# Reading side chains in a minibinder for an Imperialibacter protein

The surface this binder covers is rich in methionine, dotted with aromatic and charged side chains, and made of two helical stretches and a loop. It belongs to the viral A-type inclusion protein from Imperialibacter.

Target sequence, possibly one domain of the protein: MAMKMKKVVFLLFMVATATACSNEQKEQKDALMAEVMAAHDEVMPKMGELRKTAKALQAKADSLAALTDQDFSAEINTLRQTAKRIEDANEVMMEWMRQFEMPDNEAPIAEVLVYLKDQKEKIDKVKDEMLKSLEEGKALE

The 89-residue minibinder meets it mainly through helices 1 and 3.

Starting design: SLSPFEKEQIELYQAFTDSVDLFEQAKEIVEKKGLEEDVKDEVEEIQDMLEELSQMPTTDPEYAKLVAEIQKKLAELQRRIFKLFAQNK

In silico complex, binder last:
């Protein structure tokens, strides 16, 4: 009787702790996913502004290049490099979207968490570069 | 030199071409993720609006309104596309 009760109590304790760990991992997954979606949603409305700014910088560089009586090489290079930085940031976001895939429902939760942590780090860097390059480009406009 | 009016017309046309480019990018992701049927109505609506805008002079008073609505729908489409392929299905 006493040994059977100890086994039942131990099994109930093991089930309770396993359930609590599973719930915490699910909550962590949901939080990571919400953070990834938030990063995406913060910068996607700015894609048009990024494109417009890059085009404006290239147009300014073209205007300076057409002035054949003066040497604006340094200014032109800065404008074109900043416009390229903006265009590259936009392309990195597109590539991130192409490669991101939510893991299968049946995938082990520990693998899902590793993947989402990695993808969150990647999209956060993409977001920061988009915002920084846009700020620099607008300052040169 | 360009007048303020001429600068505005150029900017409106550039907003149209930027919207076309963003729409093509969205459709690329739709195809890559196999979401064509999930967003068919949204894509067709935006495509029809872009076609209407392509036939409209930038001096038409409705041009700026339609461009702004297209840009809003593109942002909504991009969010929906991402939500769809980021869901575990």
């Amino acid at each position: 009787m006493a040994m059977k009760m100890k086994k039942v109590v131990f099994l109930l304790f093991m089930v309770a702790t396993a359930t609590a760990c599973s719930n915490e991992q699910k909550e962590q997954k949901d939080a990571l996913m919400a953070e990834v979606m938030a990063a995406h949603d913060e910068v996607m409305p700015k894609m048009g502004e990024l494109r417009k700014t890059a085009k404006a910088l290239q147009a300014k560089a073209d205007s300076l290049a057409a002035l054949t009586d003066q040497d604006f090489s340094a200014e032109i290079n800065t404008l074109r490099q900043t416009a390229k930085r903006i265009e590259d940031a936009n392309e990195v976001m597109m590539e991130w979207m192409r490669q991101f895939e939510m893991p299968d429902n049946e995938a082990p939760i520990a693998e899902v968490l590793v993947y989402l942590k990695d993808q969150k780090e990647k999209i956060d860097k993409v977001k920061d570069e988009m915002l920084k390059s846009l700020e620099e480009g607008k300052a040169l406009e | 030199s360009l007048s303020p009016f001429e600068k505005e017309q150029i900017e409106l046309y550039q907003a149209f071409t930027d919207s076309v480019d963003l729409f093509e990018q969205a459709k690329e992701i739709v195809e890559k993720k196999g979401l064509e049927e999930d967003v068919k109505d949204e894509v067709e609506e935006i495509q029809d609006m872009l076609e209407e805008l392509s036939q409209m002079p930038t001096t038409d008073p409705e041009y700026a309104k339609l461009v702004a609505e297209i840009q809003k729908k593109l942002a909504e489409l991009q969010r929906r596309i991402f939500k769809l392929f980021a869901q575990n299905k």

Every structure and binding effect described here is computed; none is measured. Each mutant is made from, and compared with, the best design so far, initially the starting design. Replacements always refer to the binder.

## Phe82→Arg

Phe82, on helix 3, rests against target Val36, Met37, His40, Trp96 and Phe100. What affinity change should we expect from arginine?

Result: A large predicted decrease. No reliable bound arrangement emerges, probably because a charge is costly to bury in this mostly nonpolar pocket.

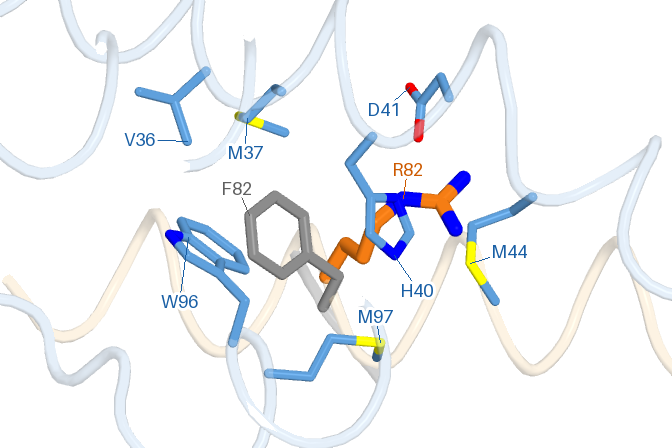
Phe82→Arg laid onto the earlier pose, with the old side chain gray, the new one orange, and target residues, including Val36, His40 and Trp96, blue. Only one of the repeated predictions is pictured each time, with dashes for its possible hydrogen bonds; the text goes by what most predictions agree on, which may be fewer bonds.

## Phe85→Tyr + Asn88→Asp

Phe85, on helix 3, touches target Met97 and Phe100. Asn88, in the following loop, meets target Met102 and Asp104 and hydrogen-bonds to Asn105 and the Pro103 backbone. Does this mutant improve binding?

Result: No, a severe predicted regression, with no convincing complex. Burying a hydroxyl or bringing a negative charge near target Asp104 could each be responsible.

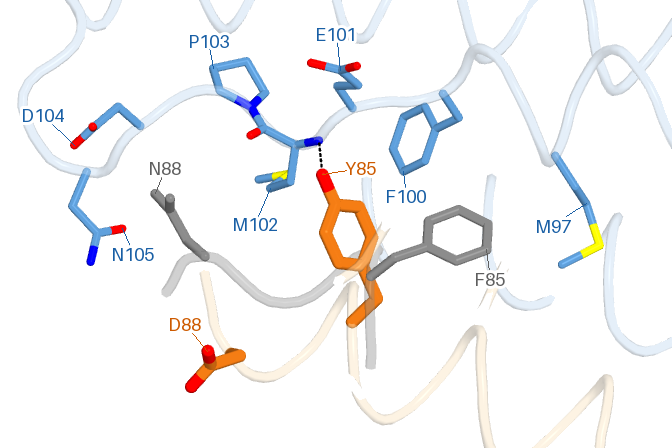
Phe85→Tyr + Asn88→Asp beside target Met97, Phe100 and Asp104.

## Phe85→Asn + Asn88→Gln

The same residues, facing target Met97 and the adjoining loop, now receive neutral amides. Would you expect a better or a worse binder?

Result: A far worse binder, by prediction, with no dependable placement. Losing the ring's nonpolar surface is a plausible cause, though the longer glutamine may also disturb hydrogen bonds.

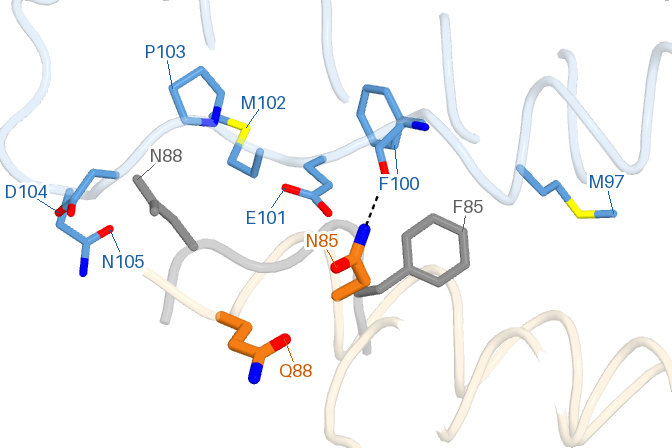
Phe85→Asn + Asn88→Gln beside target Met97, Phe100 and Asn105.

## Leu22→Pro + Phe82→Ala

Leu22, on helix 1, lies against target Met47 and Arg51, while Phe82 fills the pocket by target Trp96. What follows for target engagement?

Result: Much weaker predicted engagement, without a credible binding mode. Proline may distort the helix and alanine may leave the pocket empty; their effects cannot be separated.

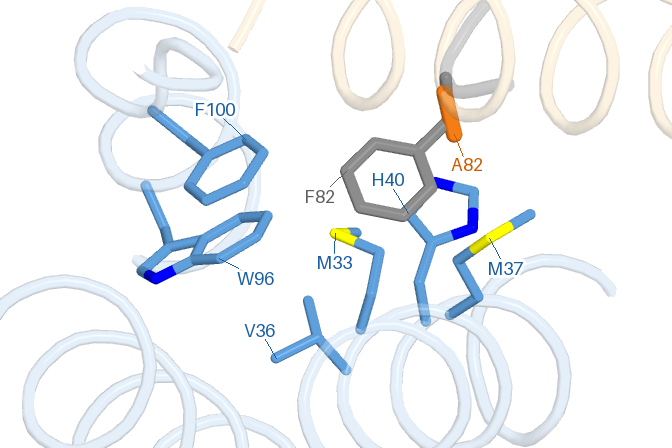
Phe82→Ala laid onto the earlier pose, near target Val36, His40 and Trp96.

## Lys83→Val + Lys89→Glu

Lys83, on helix 3, contacts target Met37, and the terminal Lys89 grazes target Asn105. Which way does binding move?

Result: Sharply downward in the prediction, which cannot place the binder reliably. Such sparse contacts hardly explain it; valine's poor helix propensity or the lost positive charge may contribute.

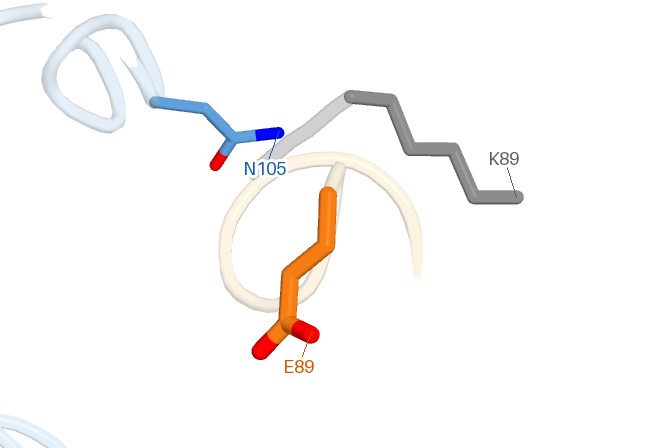
Lys89→Glu beside target Asn105.

## Lys33→Val

Lys33, on helix 1, leans on target Arg98 and hydrogen-bonds to the backbone of Met97, Arg98 and Phe100. What is the expected affinity change with valine?

Result: A large predicted decrease, with no well-defined complex. Lysine's ammonium group likely caps the carbonyls where the target helix ends, which valine cannot do.

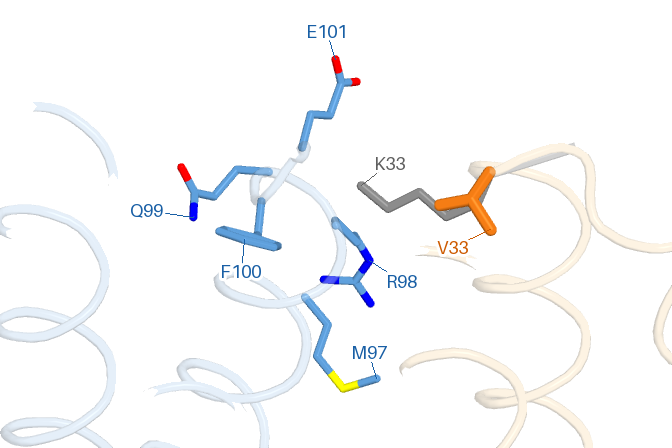
Lys33→Val laid onto the earlier pose, near target Met97, Arg98 and Phe100.

## Ala86→Phe

Ala86, on helix 3, only brushes target Met33, Phe100 and Met102. Is phenylalanine an improvement?

Result: Yes, a predicted improvement, and this becomes the best design so far. The ring contacts all three, plus target Val36 and Met37, apparently filling a hydrophobic hollow. Binder Lys33 gains a salt bridge to target Glu101, although binder Arg79, Phe82 and Asn88 lose some packing.

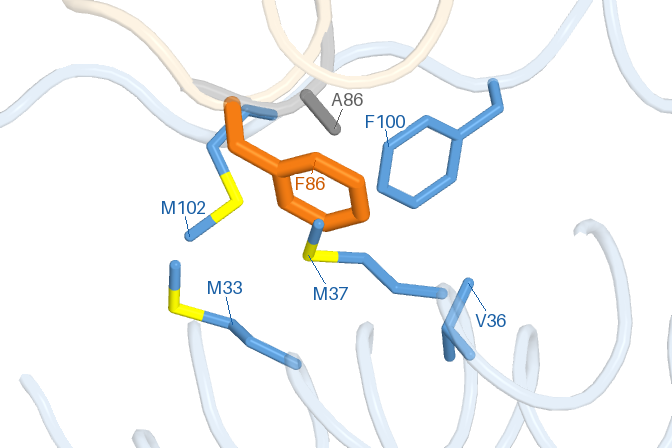
Ala86→Phe among target Met33, Val36, Met37, Phe100 and Met102.

## Phe86→Leu

Phe86 now spans that hollow, from target Met33 to Met102. Does leucine make a better or a worse binder?

Result: A worse binder, as modelled. Leucine keeps only target Met37 and Phe100. Although binder Phe82 regains target Phe100, the hollow seems underfilled with these neighbors.

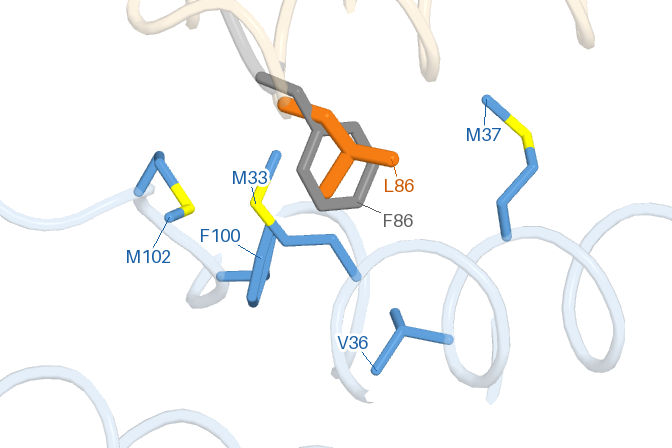
Phe86→Leu among target Met33, Met37, Phe100 and Met102.

## Ile29→Arg

Ile29, on helix 1, nestles against target Met94, Met97 and Arg98. What do you predict for engagement with arginine?

Result: Engagement is expected to be much weaker, and no trustworthy complex appears. A positive charge probably suits neither the methionines nor target Arg98.

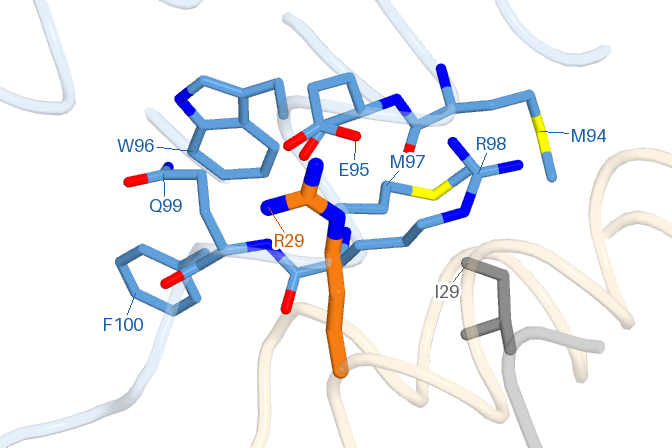
Ile29→Arg laid onto the earlier pose, near target Met94, Met97 and Arg98.

## Gln25→Met + Asn88→Asp

Gln25, on helix 1, hydrogen-bonds to target Arg51 and touches Met94. Binder Asn88 now just rests on target Asn105. In which direction does binding go?

Result: Nowhere much; predicted binding stays about level, and neither replacement is kept. The hydrogen bond goes while both positions retain their packing, suggesting that the bond is dispensable, unless opposing effects cancel.

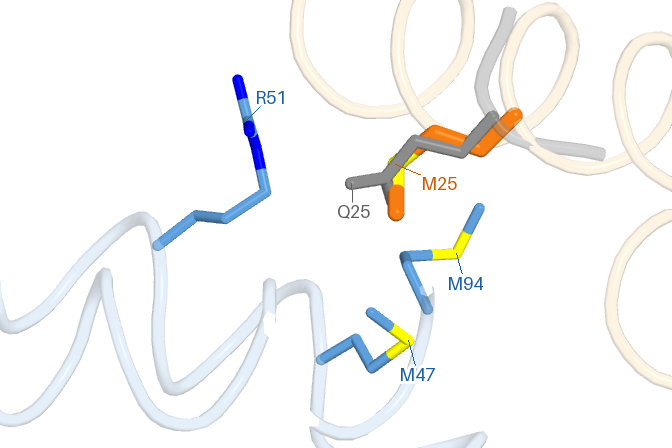
Gln25→Met beside target Met47, Arg51 and Met94.

## Gln25→Tyr

Gln25 again sits between target Arg51 and Met94. What affinity change would tyrosine bring?

Result: A large computed decrease, leaving the binder's position uncertain. Since flexible methionine is tolerated in the previous pair, the rigid ring may be too bulky.

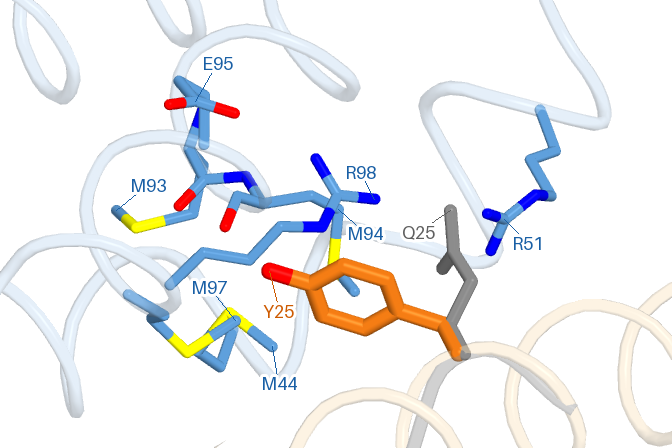
Gln25→Tyr laid onto the earlier pose, near target Arg51, Met94 and Arg98.

## Phe85→Val

Phe85 covers target Met97 and Phe100. Does valine improve binding?

Result: No, a predicted regression. Valine holds target Phe100, which binder Phe82 also regains, but loses Met97. It is probably too short to reach both.

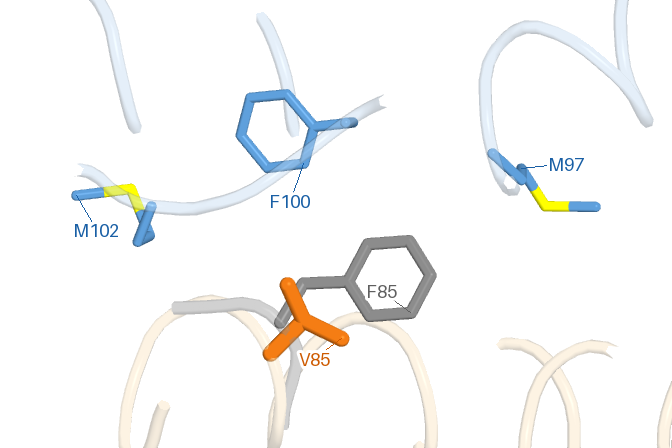
Phe85→Val beside target Met97, Phe100 and Met102.

## Lys33→Arg

Lys33 bonds to the target backbone at Met97, Arg98 and Phe100 and pairs with Glu101. How would you judge arginine: a better binder or a worse one?

Result: A far worse binder, the prediction says. Arginine retains the bonds to target Met97 and Phe100, but loses Arg98 and touches Glu101 without a salt bridge. The shape of the charged group apparently matters.

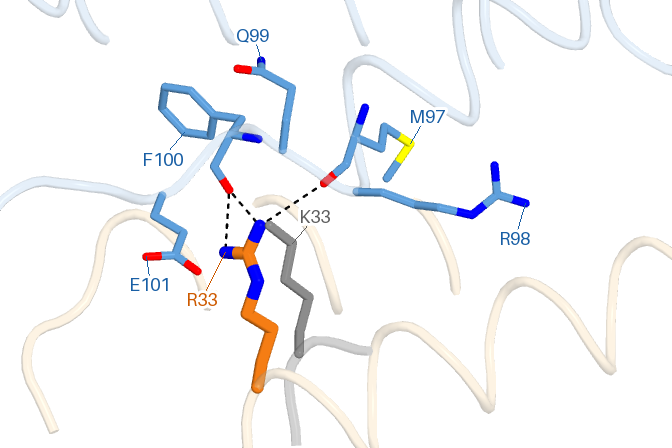
Lys33→Arg beside target Met97, Arg98, Phe100 and Glu101.

## Asp18→Ser

Asp18, on helix 1, forms a salt bridge with target Lys55. What does serine mean for engagement?

Result: Essentially no predicted change, so aspartate stays. Serine touches target Arg51, binder Leu22 reaches target Gly48, and binder Asp21 takes over the salt bridge, which may compensate.

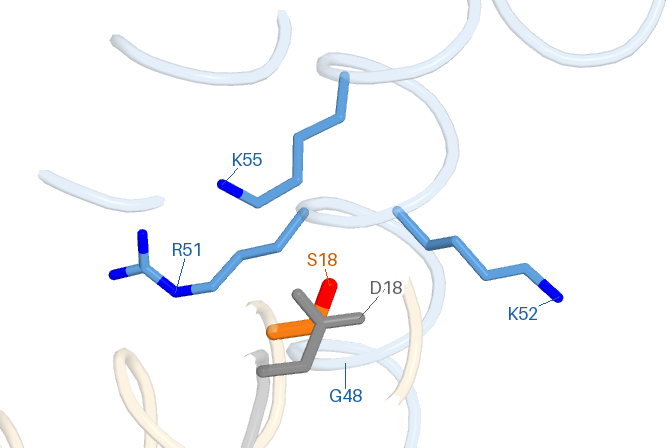
Asp18→Ser beside target Gly48, Arg51 and Lys55.

## Gln78→Trp

Gln78, on helix 3, lies against target Met44. Which way does tryptophan move binding?

Result: Downward, by prediction. Tryptophan keeps target Met44 and adds Met94 and Met97, so contacts alone do not explain the decline. Its large double ring may fit awkwardly.

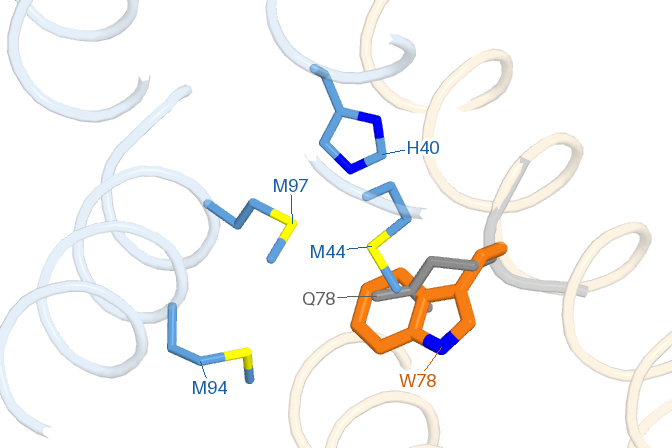
Gln78→Trp among target Met44, Met94 and Met97.

## Phe86→Asn

Phe86 contacts target Met33, Val36, Met37, Phe100 and Met102. What affinity change do you expect from asparagine?

Result: A large predicted decrease, with no persuasive bound structure. A small polar amide likely gives up its water for little return in this greasy hollow.

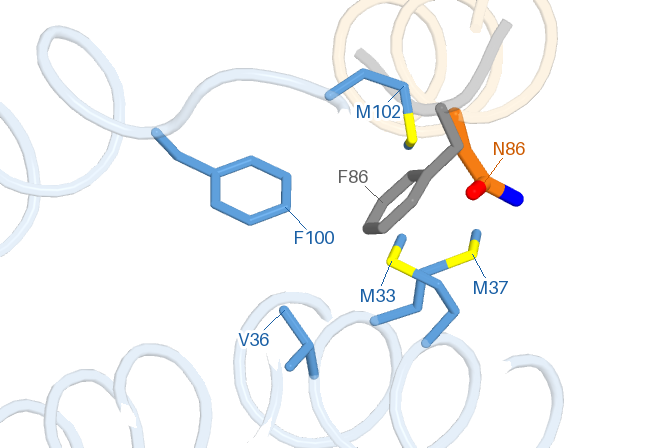
Phe86→Asn among target Met33, Met37, Phe100 and Met102.

## Gln78→Tyr

We return to Gln78 and its contact with target Met44. Does tyrosine represent an improvement?

Result: Yes, predicted binding improves, and Tyr78 joins Phe86 in the best design so far. Tyrosine reaches target Met44, Met94 and Met97, just as tryptophan does, so its smaller ring may simply fit more comfortably. Binder Gln25, Ala75 and Arg79 gain contacts with target Arg98, Pro45 and Asp41, respectively, while binder Ile29 loses target Met94 and Arg98.

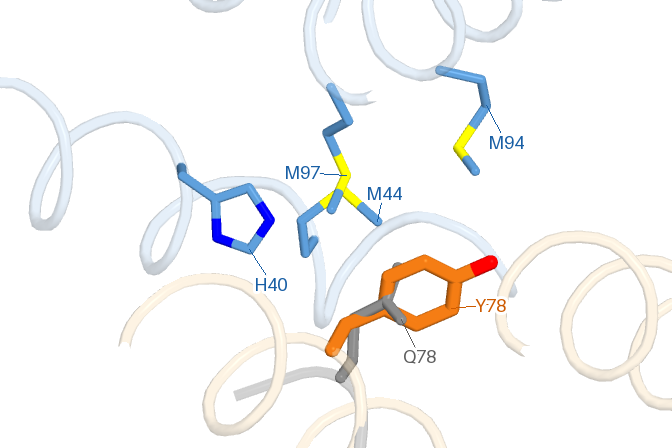
Gln78→Tyr among target Met44, Met94 and Met97.

## Lys33→Tyr

In this design, Lys33 hydrogen-bonds to the backbone of target Arg98 and Phe100. Would tyrosine give a better or a worse binder?

Result: A much worse binder in the model, without a settled docking position. A neutral hydroxyl on a stiff ring probably cannot stand in for the ammonium group.

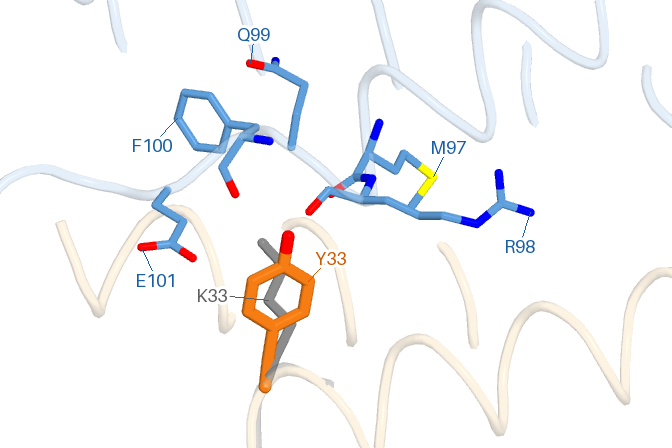
Lys33→Tyr laid onto the earlier pose, near target Arg98 and Phe100.

## Phe85→Met + Phe86→Leu

Phe85 touches target Met97 and Phe100, while Phe86 occupies the hollow between target Met33 and Met102. What consequence do you predict for engagement?

Result: Much stronger predicted engagement, and both replacements are kept. Met85 retains both partners, and Leu86 reaches target Met33, Met37, Phe100 and Met102. Binder Ile29, Arg79 and Phe82 gain packing against target Arg98, Met37 and Met97, respectively; binder Asn88 loses its packing against target Asn105.

Leucine fares worse in the earlier design, so context seems to matter. Flexible methionine may let the helix settle, but Tyr78 is also present now, and neither replacement can take sole credit.

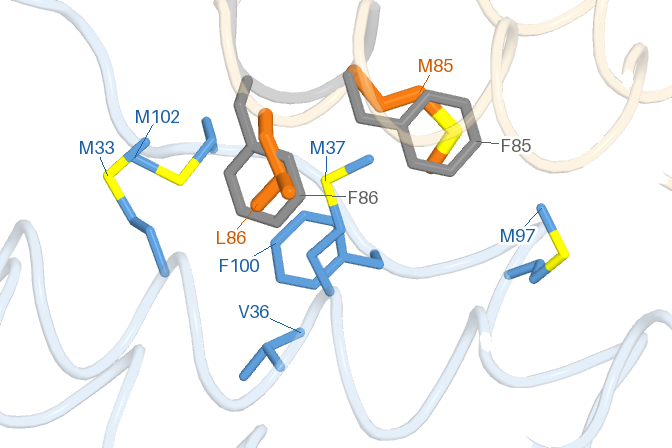
Phe85→Met + Phe86→Leu among target Met33, Met37, Met97, Phe100 and Met102.

## What this target wants from a binder

The best design overall carries Gln78→Tyr + Phe85→Met + Ala86→Leu and is predicted to bind far better than the start, with a well-defined interface.

Final design: SLSPFEKEQIELYQAFTDSVDLFEQAKEIVEKKGLEEDVKDEVEEIQDMLEELSQMPTTDPEYAKLVAEIQKKLAELYRRIFKLMLQNK

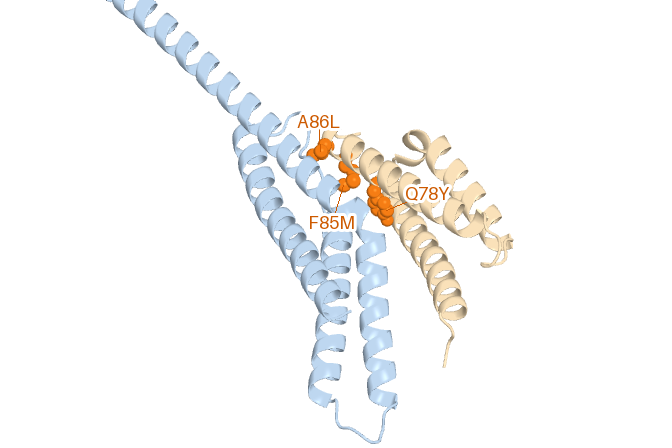
The final complex, with the target pale blue, the binder pale orange, and side chains that differ from the start as orange spheres.

The predictions favor a largely nonpolar face on binder helix 3, fitted to the target's methionines. Phe82 occupies the pocket by target Trp96, and position 78 prefers tyrosine to glutamine or tryptophan. Positions 85 and 86 want hydrophobic side chains with enough reach, best judged together; methionine with leucine is the best pairing tried.

On binder helix 1, they favor lysine at 33 for bonding to the target backbone, where even arginine fares badly, and nonpolar isoleucine at 29. Leu22 supplies further packing, though it is never tested alone. The salt bridge from Asp18 appears replaceable.

They disfavor charged or small polar groups at the hydrophobic binder positions 29, 82 and 86, a short side chain at 85, and a bulky ring at 25. Touching more of this target seems to help only when the shape also fits.